# Substitutions in a minibinder against a HEPN domain-containing protein

The starting design was a 77-residue minibinder whose two helices, joined by a loop, lay against a HEPN domain-containing protein from Gammaproteobacteria. All structures and binding outcomes were computed rather than measured.

Target sequence: MTNNWQGYTNKMLFHSRLLMEAWEDADELAKPAFREACLNAMVQAYQSLLAEIMTSYRLPVNQLPTLDEAINSVHHKGEVSSELQYIEKLEQHDSWLSALLKNHQECSMPIQRKSINCNEIPLFNANSVRLDQPEGFLSVLGFLKELVTYSRNFSLEW

Starting binder sequence: DEELEELKAEYRKLKEEFADLLIANANKLMQIDPRENPEAYDAAKAATEAQIAEKEKEIEEVRDLFYEKKEERRLAQ

Predicted structure:
Amino acid sequence: MTNNWQGYTNKMLFHSRLLMEAWEDADELAKPAFREACLNAMVQAYQSLLAEIMTSYRLPVNQLPTLDEAINSVHHKGEVSSELQYIEKLEQHDSWLSALLKNHQECSMPIQRKSINCNEIPLFNANSVRLDQPEGFLSVLGFLKELVTYSRNFSLEW
Amino acid sequence: DEELEELKAEYRKLKEEFADLLIANANKLMQIDPRENPEAYDAAKAATEAQIAEKEKEIEEVRDLFYEKKEERRLAQ
């Protein structure tokens, strides 16, 4: 008995697109709700893809995994996933994925609105600015779809 | 079987190249503001999509050949 993680990934990618379009068209008061919903859908699509990768190694997956859980489970089985290694590079470096996850985390926690610490003047981070607008999300959605394609089309059982 | 192992090795090499291409292409597109310079963004996007499609085709050809050869050997038993 297996969960349909491929179907769930496809659903969340579709929801992400619809929510991004709703965000673009929303009134100012509604924009934050649609932005947050879009971030949630994209992260769920990403996590569902991790579940798809685990499934290709015949690992049981009953809930959305984290990257660490996916890597550890595959490693415990004595396997190495090139897909998970690539994803690990994306999370460890400044990337579209790390920007997505940071923005999702900020929206998912009761964090005070951004305040700039006068003693810590950070260099400008282009990734953060782009995800405050729907156009930035269009780019990230495209990169996420490329990741899904990479992971699905070239996962082989040898 | 040396041929099957050579195909596996080529497949792994192509997948590593594809991952490197995806990283490089994402970094390139992130440097272009599509609102400020839409023509440059569209051109870069089209070029990156073409590179990705070509690499995908190379990988698919090796994968298909591997399974074709594997099946031929199974049926010959």
């Amino acid at each position: 008995m297996t969960n349909n993680w491929q179907g769930y990934t496809n659903k969340m990618l579709f929801h992400s697109r619809l929510l991004m379009e709703a965000w673009e068209d929303a009134d100012e008061l509604a924009k934050p709700a649609f932005r947050e919903a879009c971030l949630n859908a994209m992260v769920q699509a990403y996590q569902s893809l991790l579940a798809e990768i685990m499934t290709s190694y015949r690992l049981p997956v009953n809930q959305l995994p984290t990257l660490d859980e996916a890597i550890n489970s595959v490693h415990h089985k004595g396997e190495v996933s090139s897909e998970l290694q690539y994803i690990e590079k994306l999370e460890q470096h400044d990337s579209w994925l790390s920007a997505l996850l940071k923005n999702h985390q900020e929206c998912s926690m009761p964090i005070q609105r951004k305040s700039i610490n006068c003693n810590e003047i950070p260099l400008f981070n282009a990734n953060s600015v782009r995800l405050d607008q729907p156009e930035g999300f269009l780019s990230v959605l495209g990169f996420l779809k490329e990741l899904v394609t990479y992971s699905r089309n070239f996962s082989l059982e040898w | 079987d040396e041929e099957l192992e050579e195909l596996k090795a080529e497949y792994r090499k192509l997948k590593e190249e594809f991952a490197d291409l995806l990283i490089a292409n994402a970094n390139k597109l992130m440097q272009i503001d599509p609102r400020e310079n839409p023509e440059a963004y569209d051109a870069a996007k089209a070029a990156t999509e073409a590179q990705i499609a070509e690499k995908e085709k190379e990988i698919e050809e090796v994968r298909d050949l591997f399974y074709e050869k594997k099946e031929e050997r199974r049926l010959a038993q």

The binder's first helix ran across target residues Y86, F143, Y150 and F154, and its K15 formed a salt bridge with target E83. The second helix also touched F154 and followed the target's C-terminal tail to W158. Below, residues numbered up to 77 belong to the binder, and higher numbers to the target.

## Y11F

The Y11F form was predicted to grip the target about as tightly as the starting design, which remained the lead. Removing this first-helix hydroxyl eliminated a hydrogen bond to the backbone of target F154. The ring lost W158 but still lay against F154 and L156, suggesting that the bond was dispensable.

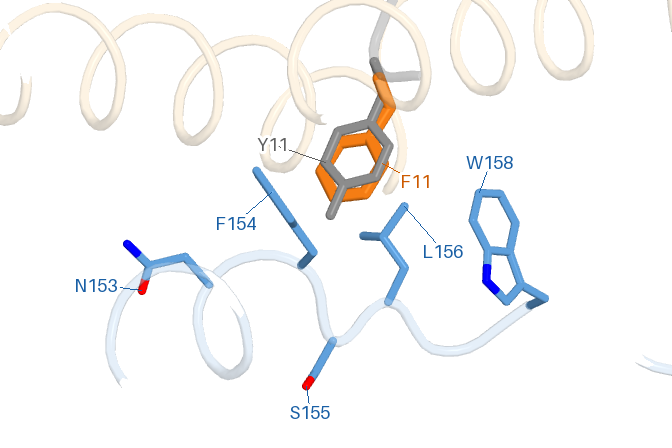
Y11F is shown with the old side chain in gray, the new one in orange and target residues, including F154, L156 and W158, in blue. Throughout, dashed lines are the polar contacts of just the one model drawn; the discussion ignores those that don't recur across predictions.

## R12K and R63M

With R12K and R63M, the predicted hold on the target was essentially unchanged, and the pair was set aside. R12 had no stable target contact, while R63, on the second helix, touched L156 and hydrogen-bonded to the N153 backbone. The candidate could not be placed reliably, leaving its new contacts unknown.

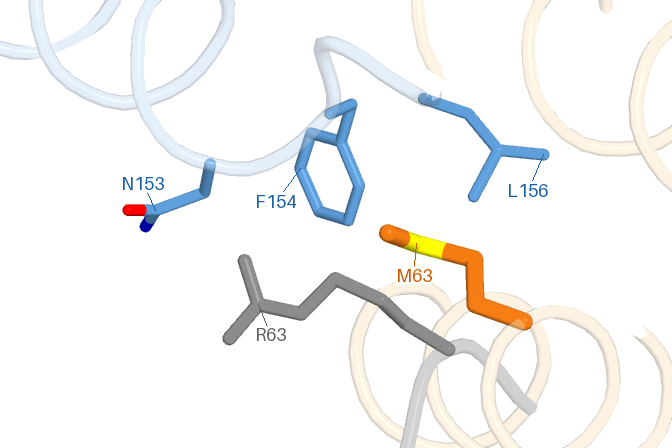
R63M is shown near target N153, F154 and L156.

## F18L

Carrying F18L, the binder was predicted to bind better than the current lead, and replaced it. On the first helix, phenylalanine had touched target Y150 and F154, whereas leucine touched only Y150. The K15 backbone gained a hydrogen bond to Y150 and M30 reached S95 and W96, although I52 lost E146. The smaller side chain may have let the helix settle more favorably.

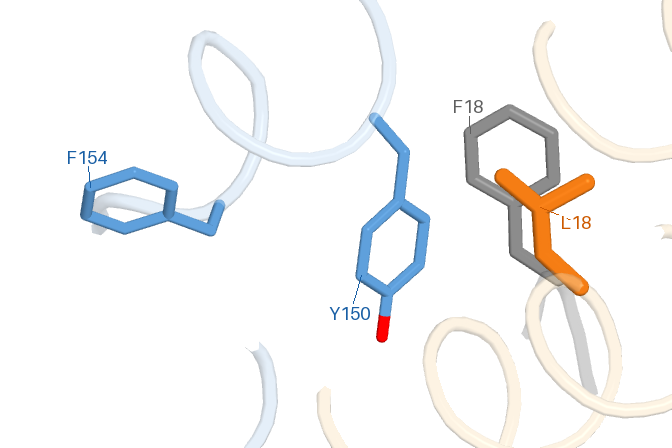
F18L is shown beside target Y150 and F154.

## K8L, K15I and Y67H

Engineered into the current lead, K8L, K15I and Y67H greatly loosened predicted binding and were discarded. K8 had rested on target W158, K15 had paired with E83, and Y67 had contacted L156 and the E157 backbone. Isoleucine cannot form the salt bridge, a plausible cost, but three simultaneous changes and an uncertain pose left the cause open.

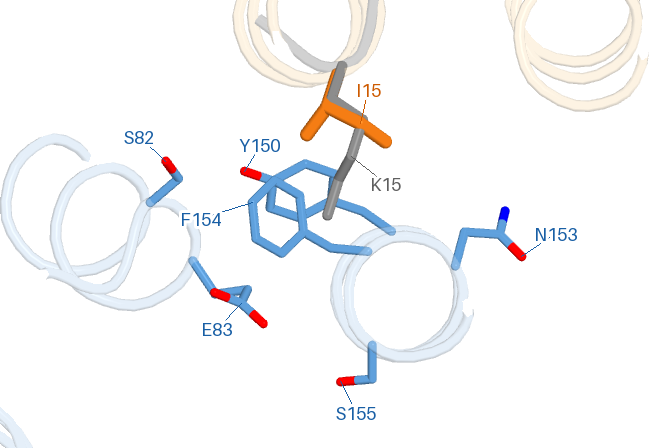
K15I is shown near target E83, Y150 and F154.

## K15E, A26M and R63L

The K15E, A26M and R63L form was predicted to grip far less tightly and was dropped. K15E put a negative charge where lysine had paired with acidic E83. A26M added bulk where alanine had met F143, and R63L removed a charge beside L156. Repulsion or crowding could have contributed, but no dependable pose was obtained.

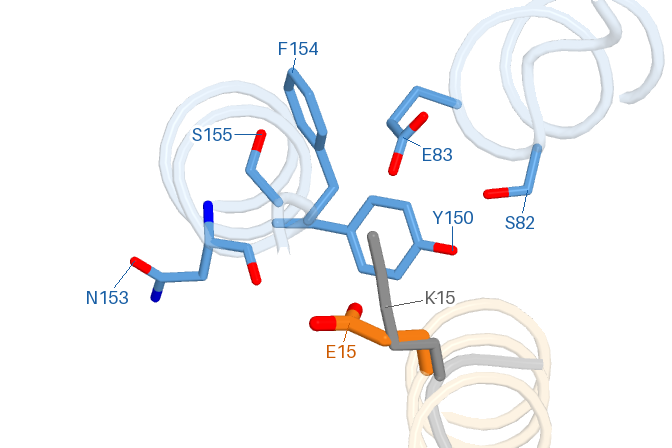
K15E is shown near target E83, Y150 and F154, with the variant overlaid on the earlier design's pose.

## Y11F and T48S

With Y11F and T48S, the predicted hold tightened, and both entered the current lead. F11 again gave up the bond to the F154 backbone, but now touched S155 as well as F154 and L156. Position 48, on the second helix, had no consistent target contact before or after. The earlier neutrality of Y11F suggested a role for T48S or the F18L background, which the contacts did not resolve.

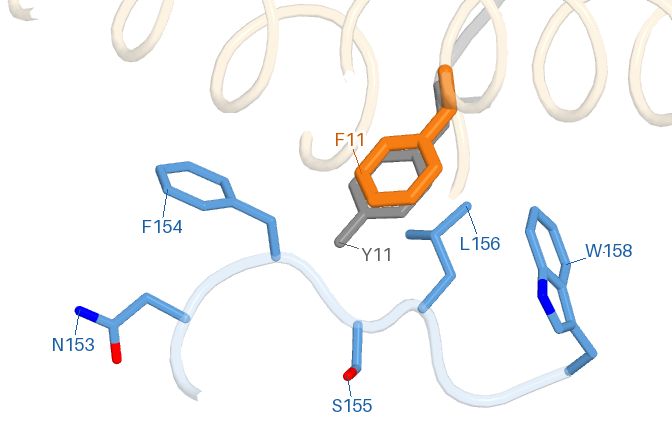
Y11F is shown alongside target F154, S155 and L156.

## I23F and R63Q

Carrying I23F and R63Q, the binder was predicted to bind better and became the current lead. On the first helix, F23 kept isoleucine's contacts with target Y86 and K89, reached L90 and H93, and hydrogen-bonded to Y86 through its backbone. Q63 stayed against L156 while its hydrogen bond moved from the N153 backbone to that of S155. The broader ring plausibly covered more of the target helix, although neither substitution was tested alone.

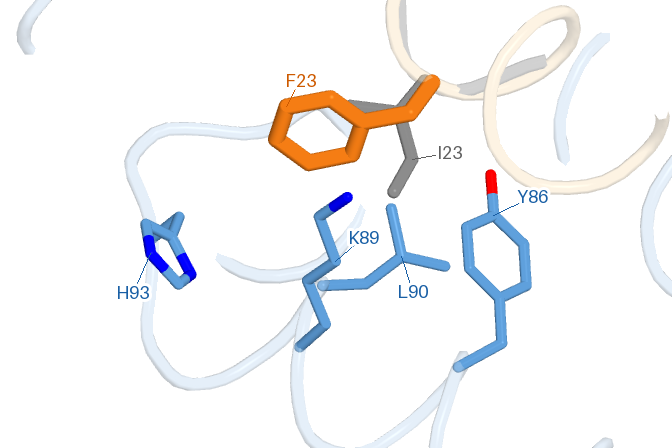
I23F is shown with target Y86, K89, L90 and H93.

## R12K, L22M and N27Q

Introduced together into the first helix, R12K, L22M and N27Q tightened predicted binding and were carried forward. Position 12 still lacked a stable partner, and M22 retained leucine's contacts with target Y86, E146 and Y150. Whereas N27 had only grazed D94 and S95, the longer Q27 hydrogen-bonded to the D94 backbone. Contacts with S128 also rearranged. The added reach or methionine's flexibility may have helped, but their effects were not separated.

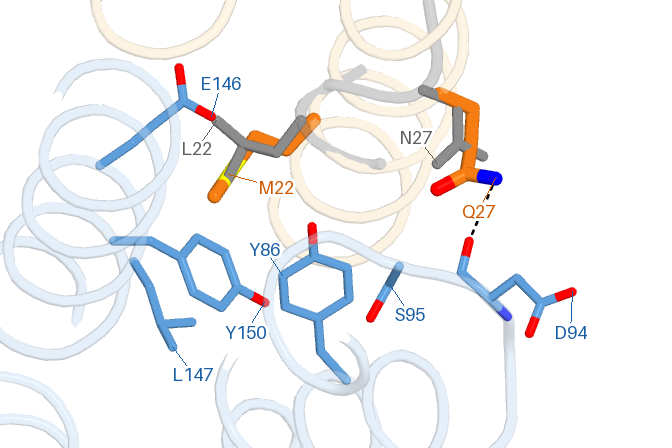
L22M and N27Q are shown with target Y86, D94, S95, E146 and Y150.

## I59V and E60F

The I59V and E60F form was predicted to grip about as tightly as the current lead and was not adopted. On the second helix, V59 preserved contact with target F154. F60 lay against N153 and F154, where glutamate had scarcely reached F154, yet the extra packing brought no evident benefit.

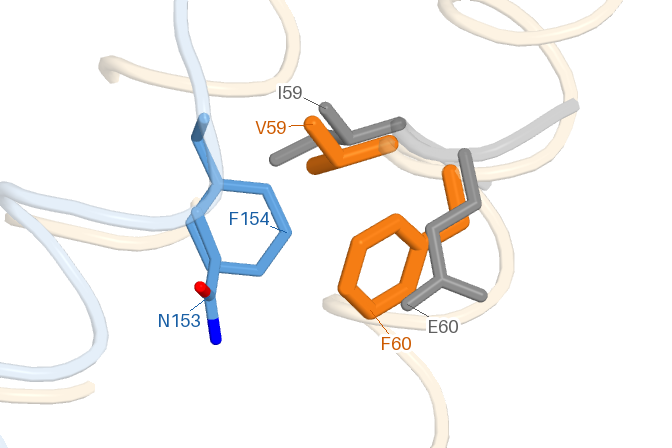
I59V and E60F are shown beside target N153 and F154.

## Q31H and S48T

With Q31H and S48T, the predicted hold loosened, and neither was kept. Position 31 traded a marginal contact with target N127 for one with A126, and position 48 still had no regular partner. Nearby, L29 and P34 lost S128, and R35 lost Q133. Disturbance around the binder's loop may have mattered, as may the reversal of T48S.

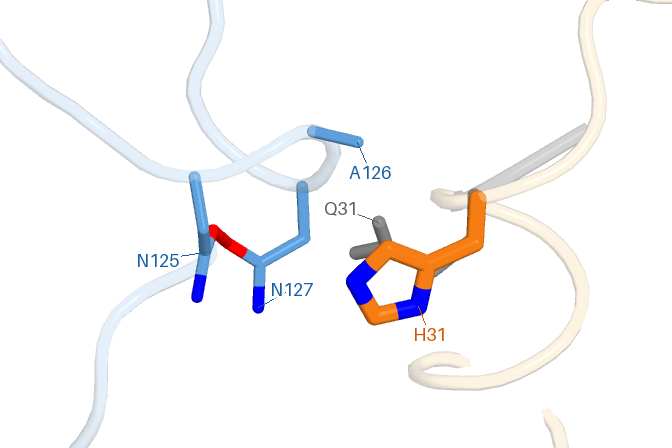
Q31H is shown near target N125, A126 and N127, with the old binder overlaid on the new pose.

## Q27M and S48R

Carrying Q27M and S48R, the binder was predicted to bind far worse than the current lead and was rejected. M27 touched target D94 and S95 but could not make glutamine's hydrogen bond. R48 reached F143 and formed a salt bridge with E146. The lost bond, or the cost of fitting a long charged side chain into the interface, may have outweighed these additions.

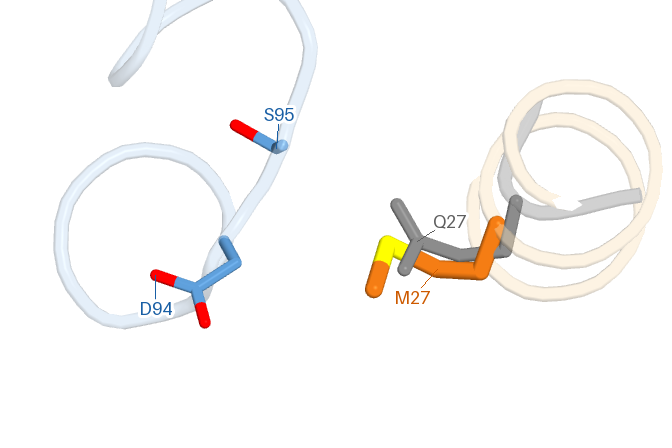
Q27M is shown beside target D94 and S95.

## M22I and F23I

Built into the current lead, M22I and F23I sharply loosened predicted binding and were discarded. M22 and F23 had together covered target Y86, K89, L90, H93, E146 and Y150. The new pose was too uncertain to interpret, but two adjacent beta-branched residues would offer less reach and might suit the helix less well.

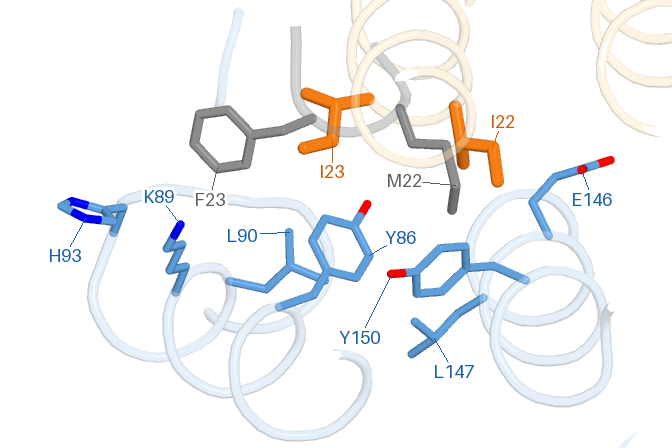
M22I and F23I are shown with target Y86, K89, L90, H93, E146 and Y150.

## L29G and Q31Y

The L29G and Q31Y form was predicted to grip much less tightly and was dropped. Glycine lost leucine's packing on target F143 and its backbone hydrogen bond to S128. Y31 merely brushed N125 instead of N127, while M30 lost V129 and R35 lost E135. Glycine may have both removed hydrophobic surface and frayed the end of the first helix, though its effect was not isolated.

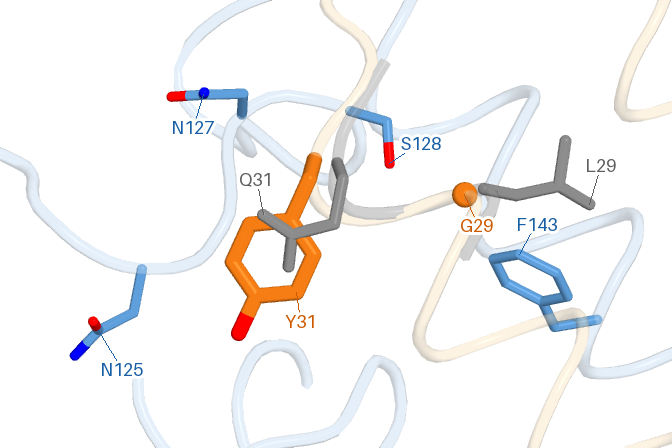
L29G and Q31Y are shown near target N125, N127, S128 and F143.

## Q63Y

With Q63Y, the predicted hold was about the same, so the current lead stood. Tyrosine rested on target F154, replacing glutamine's contact with L156 and its hydrogen bond to the S155 backbone. F66 gained W158, while K8, F11 and K15 each lost an interaction with the tail. These changes may have offset one another.

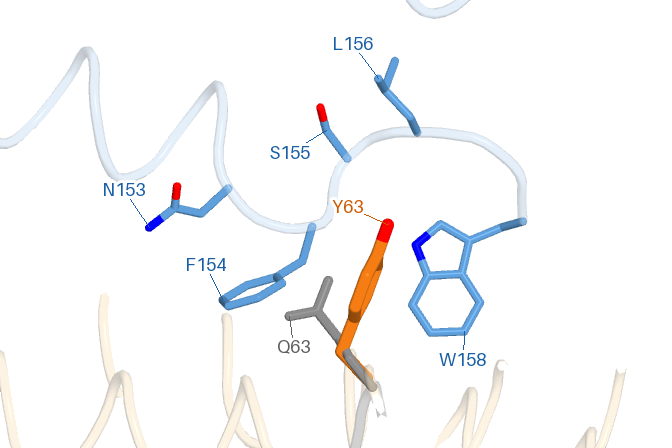
Q63Y is shown with target F154, S155, L156 and W158.

## I59V, E60F and K70R

Carrying I59V, E60F and K70R, the binder was predicted to bind like the current lead, which was retained. V59 and F60 again met target F154. Late in the second helix, R70 kept lysine's hydrogen bond to the E157 backbone but not the one to W158, suggesting some tolerance along this stretch.

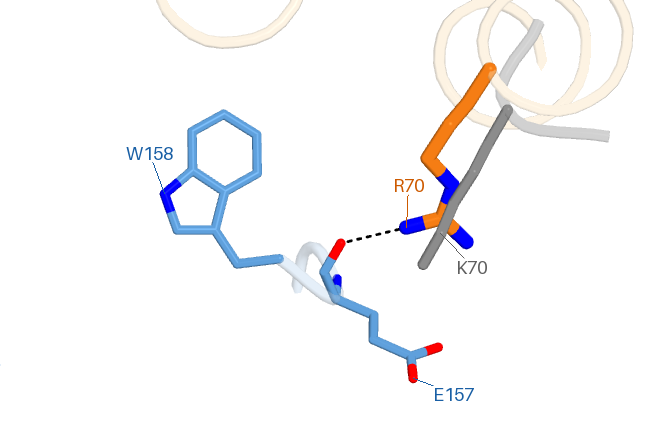
K70R is shown beside target E157 and W158.

## M22F and I59V

Engineered into the current lead, M22F and I59V loosened predicted binding and were not kept. F22 retained target E146 and Y150 but lost Y86, and both L29 and Y41 lost S128. V59 still touched F154 and had appeared in neutral candidates, making the rigid ring at position 22 the likelier, though unproven, cause.

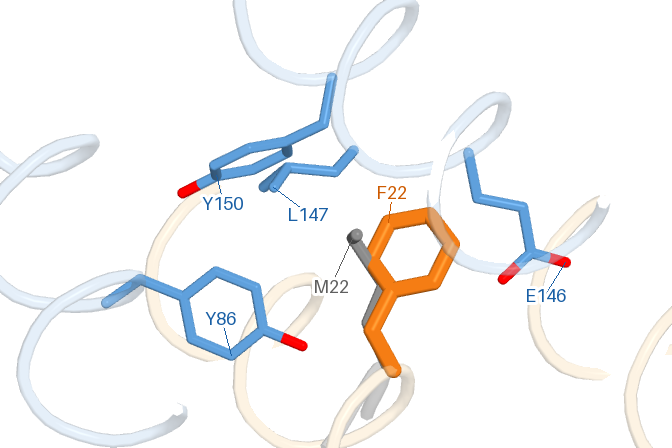
M22F is shown with target Y86, E146, L147 and Y150.

## The combined substitutions

The best design carried Y11F, R12K, F18L, L22M, I23F, N27Q, T48S and R63Q. It was predicted to bind far better than the starting design, with a confidently modelled interface.

Final binder sequence: DEELEELKAEFKKLKEELADLMFANAQKLMQIDPRENPEAYDAAKAASEAQIAEKEKEIEEVQDLFYEKKEERRLAQ

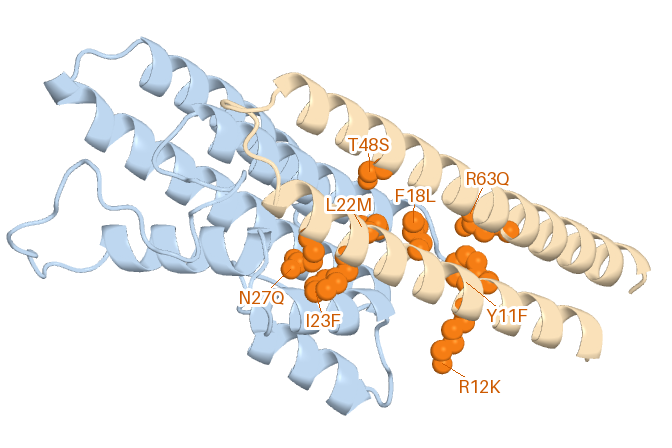
The final complex is shown with the target in pale blue, the binder in pale orange and the substituted side chains as orange spheres.

## What the predictions favored

The predictions favored a hydrophobic first-helix face fitted to target Y86, F143, Y150 and F154. Leucine over phenylalanine at binder position 18 was the only improvement isolated by a single substitution. Grouped changes supported flexible methionine at 22, an aromatic ring at 23, leucine at 29 and a small serine at 48. The preferred polar contacts came from lysine at 15, opposite target E83, and glutamine at 27, reaching the D94 backbone.

Along the target's tail, position 11 accepted either aromatic residue tried, and positions 59, 60, 63 and 70 tolerated some variation. The predictions argued against removing the positive charge at 15, placing isoleucine at both 22 and 23, or introducing phenylalanine at 22, glycine at 29, or methionine at 27 with arginine at 48. Each of these cautions rested on candidates with several substitutions.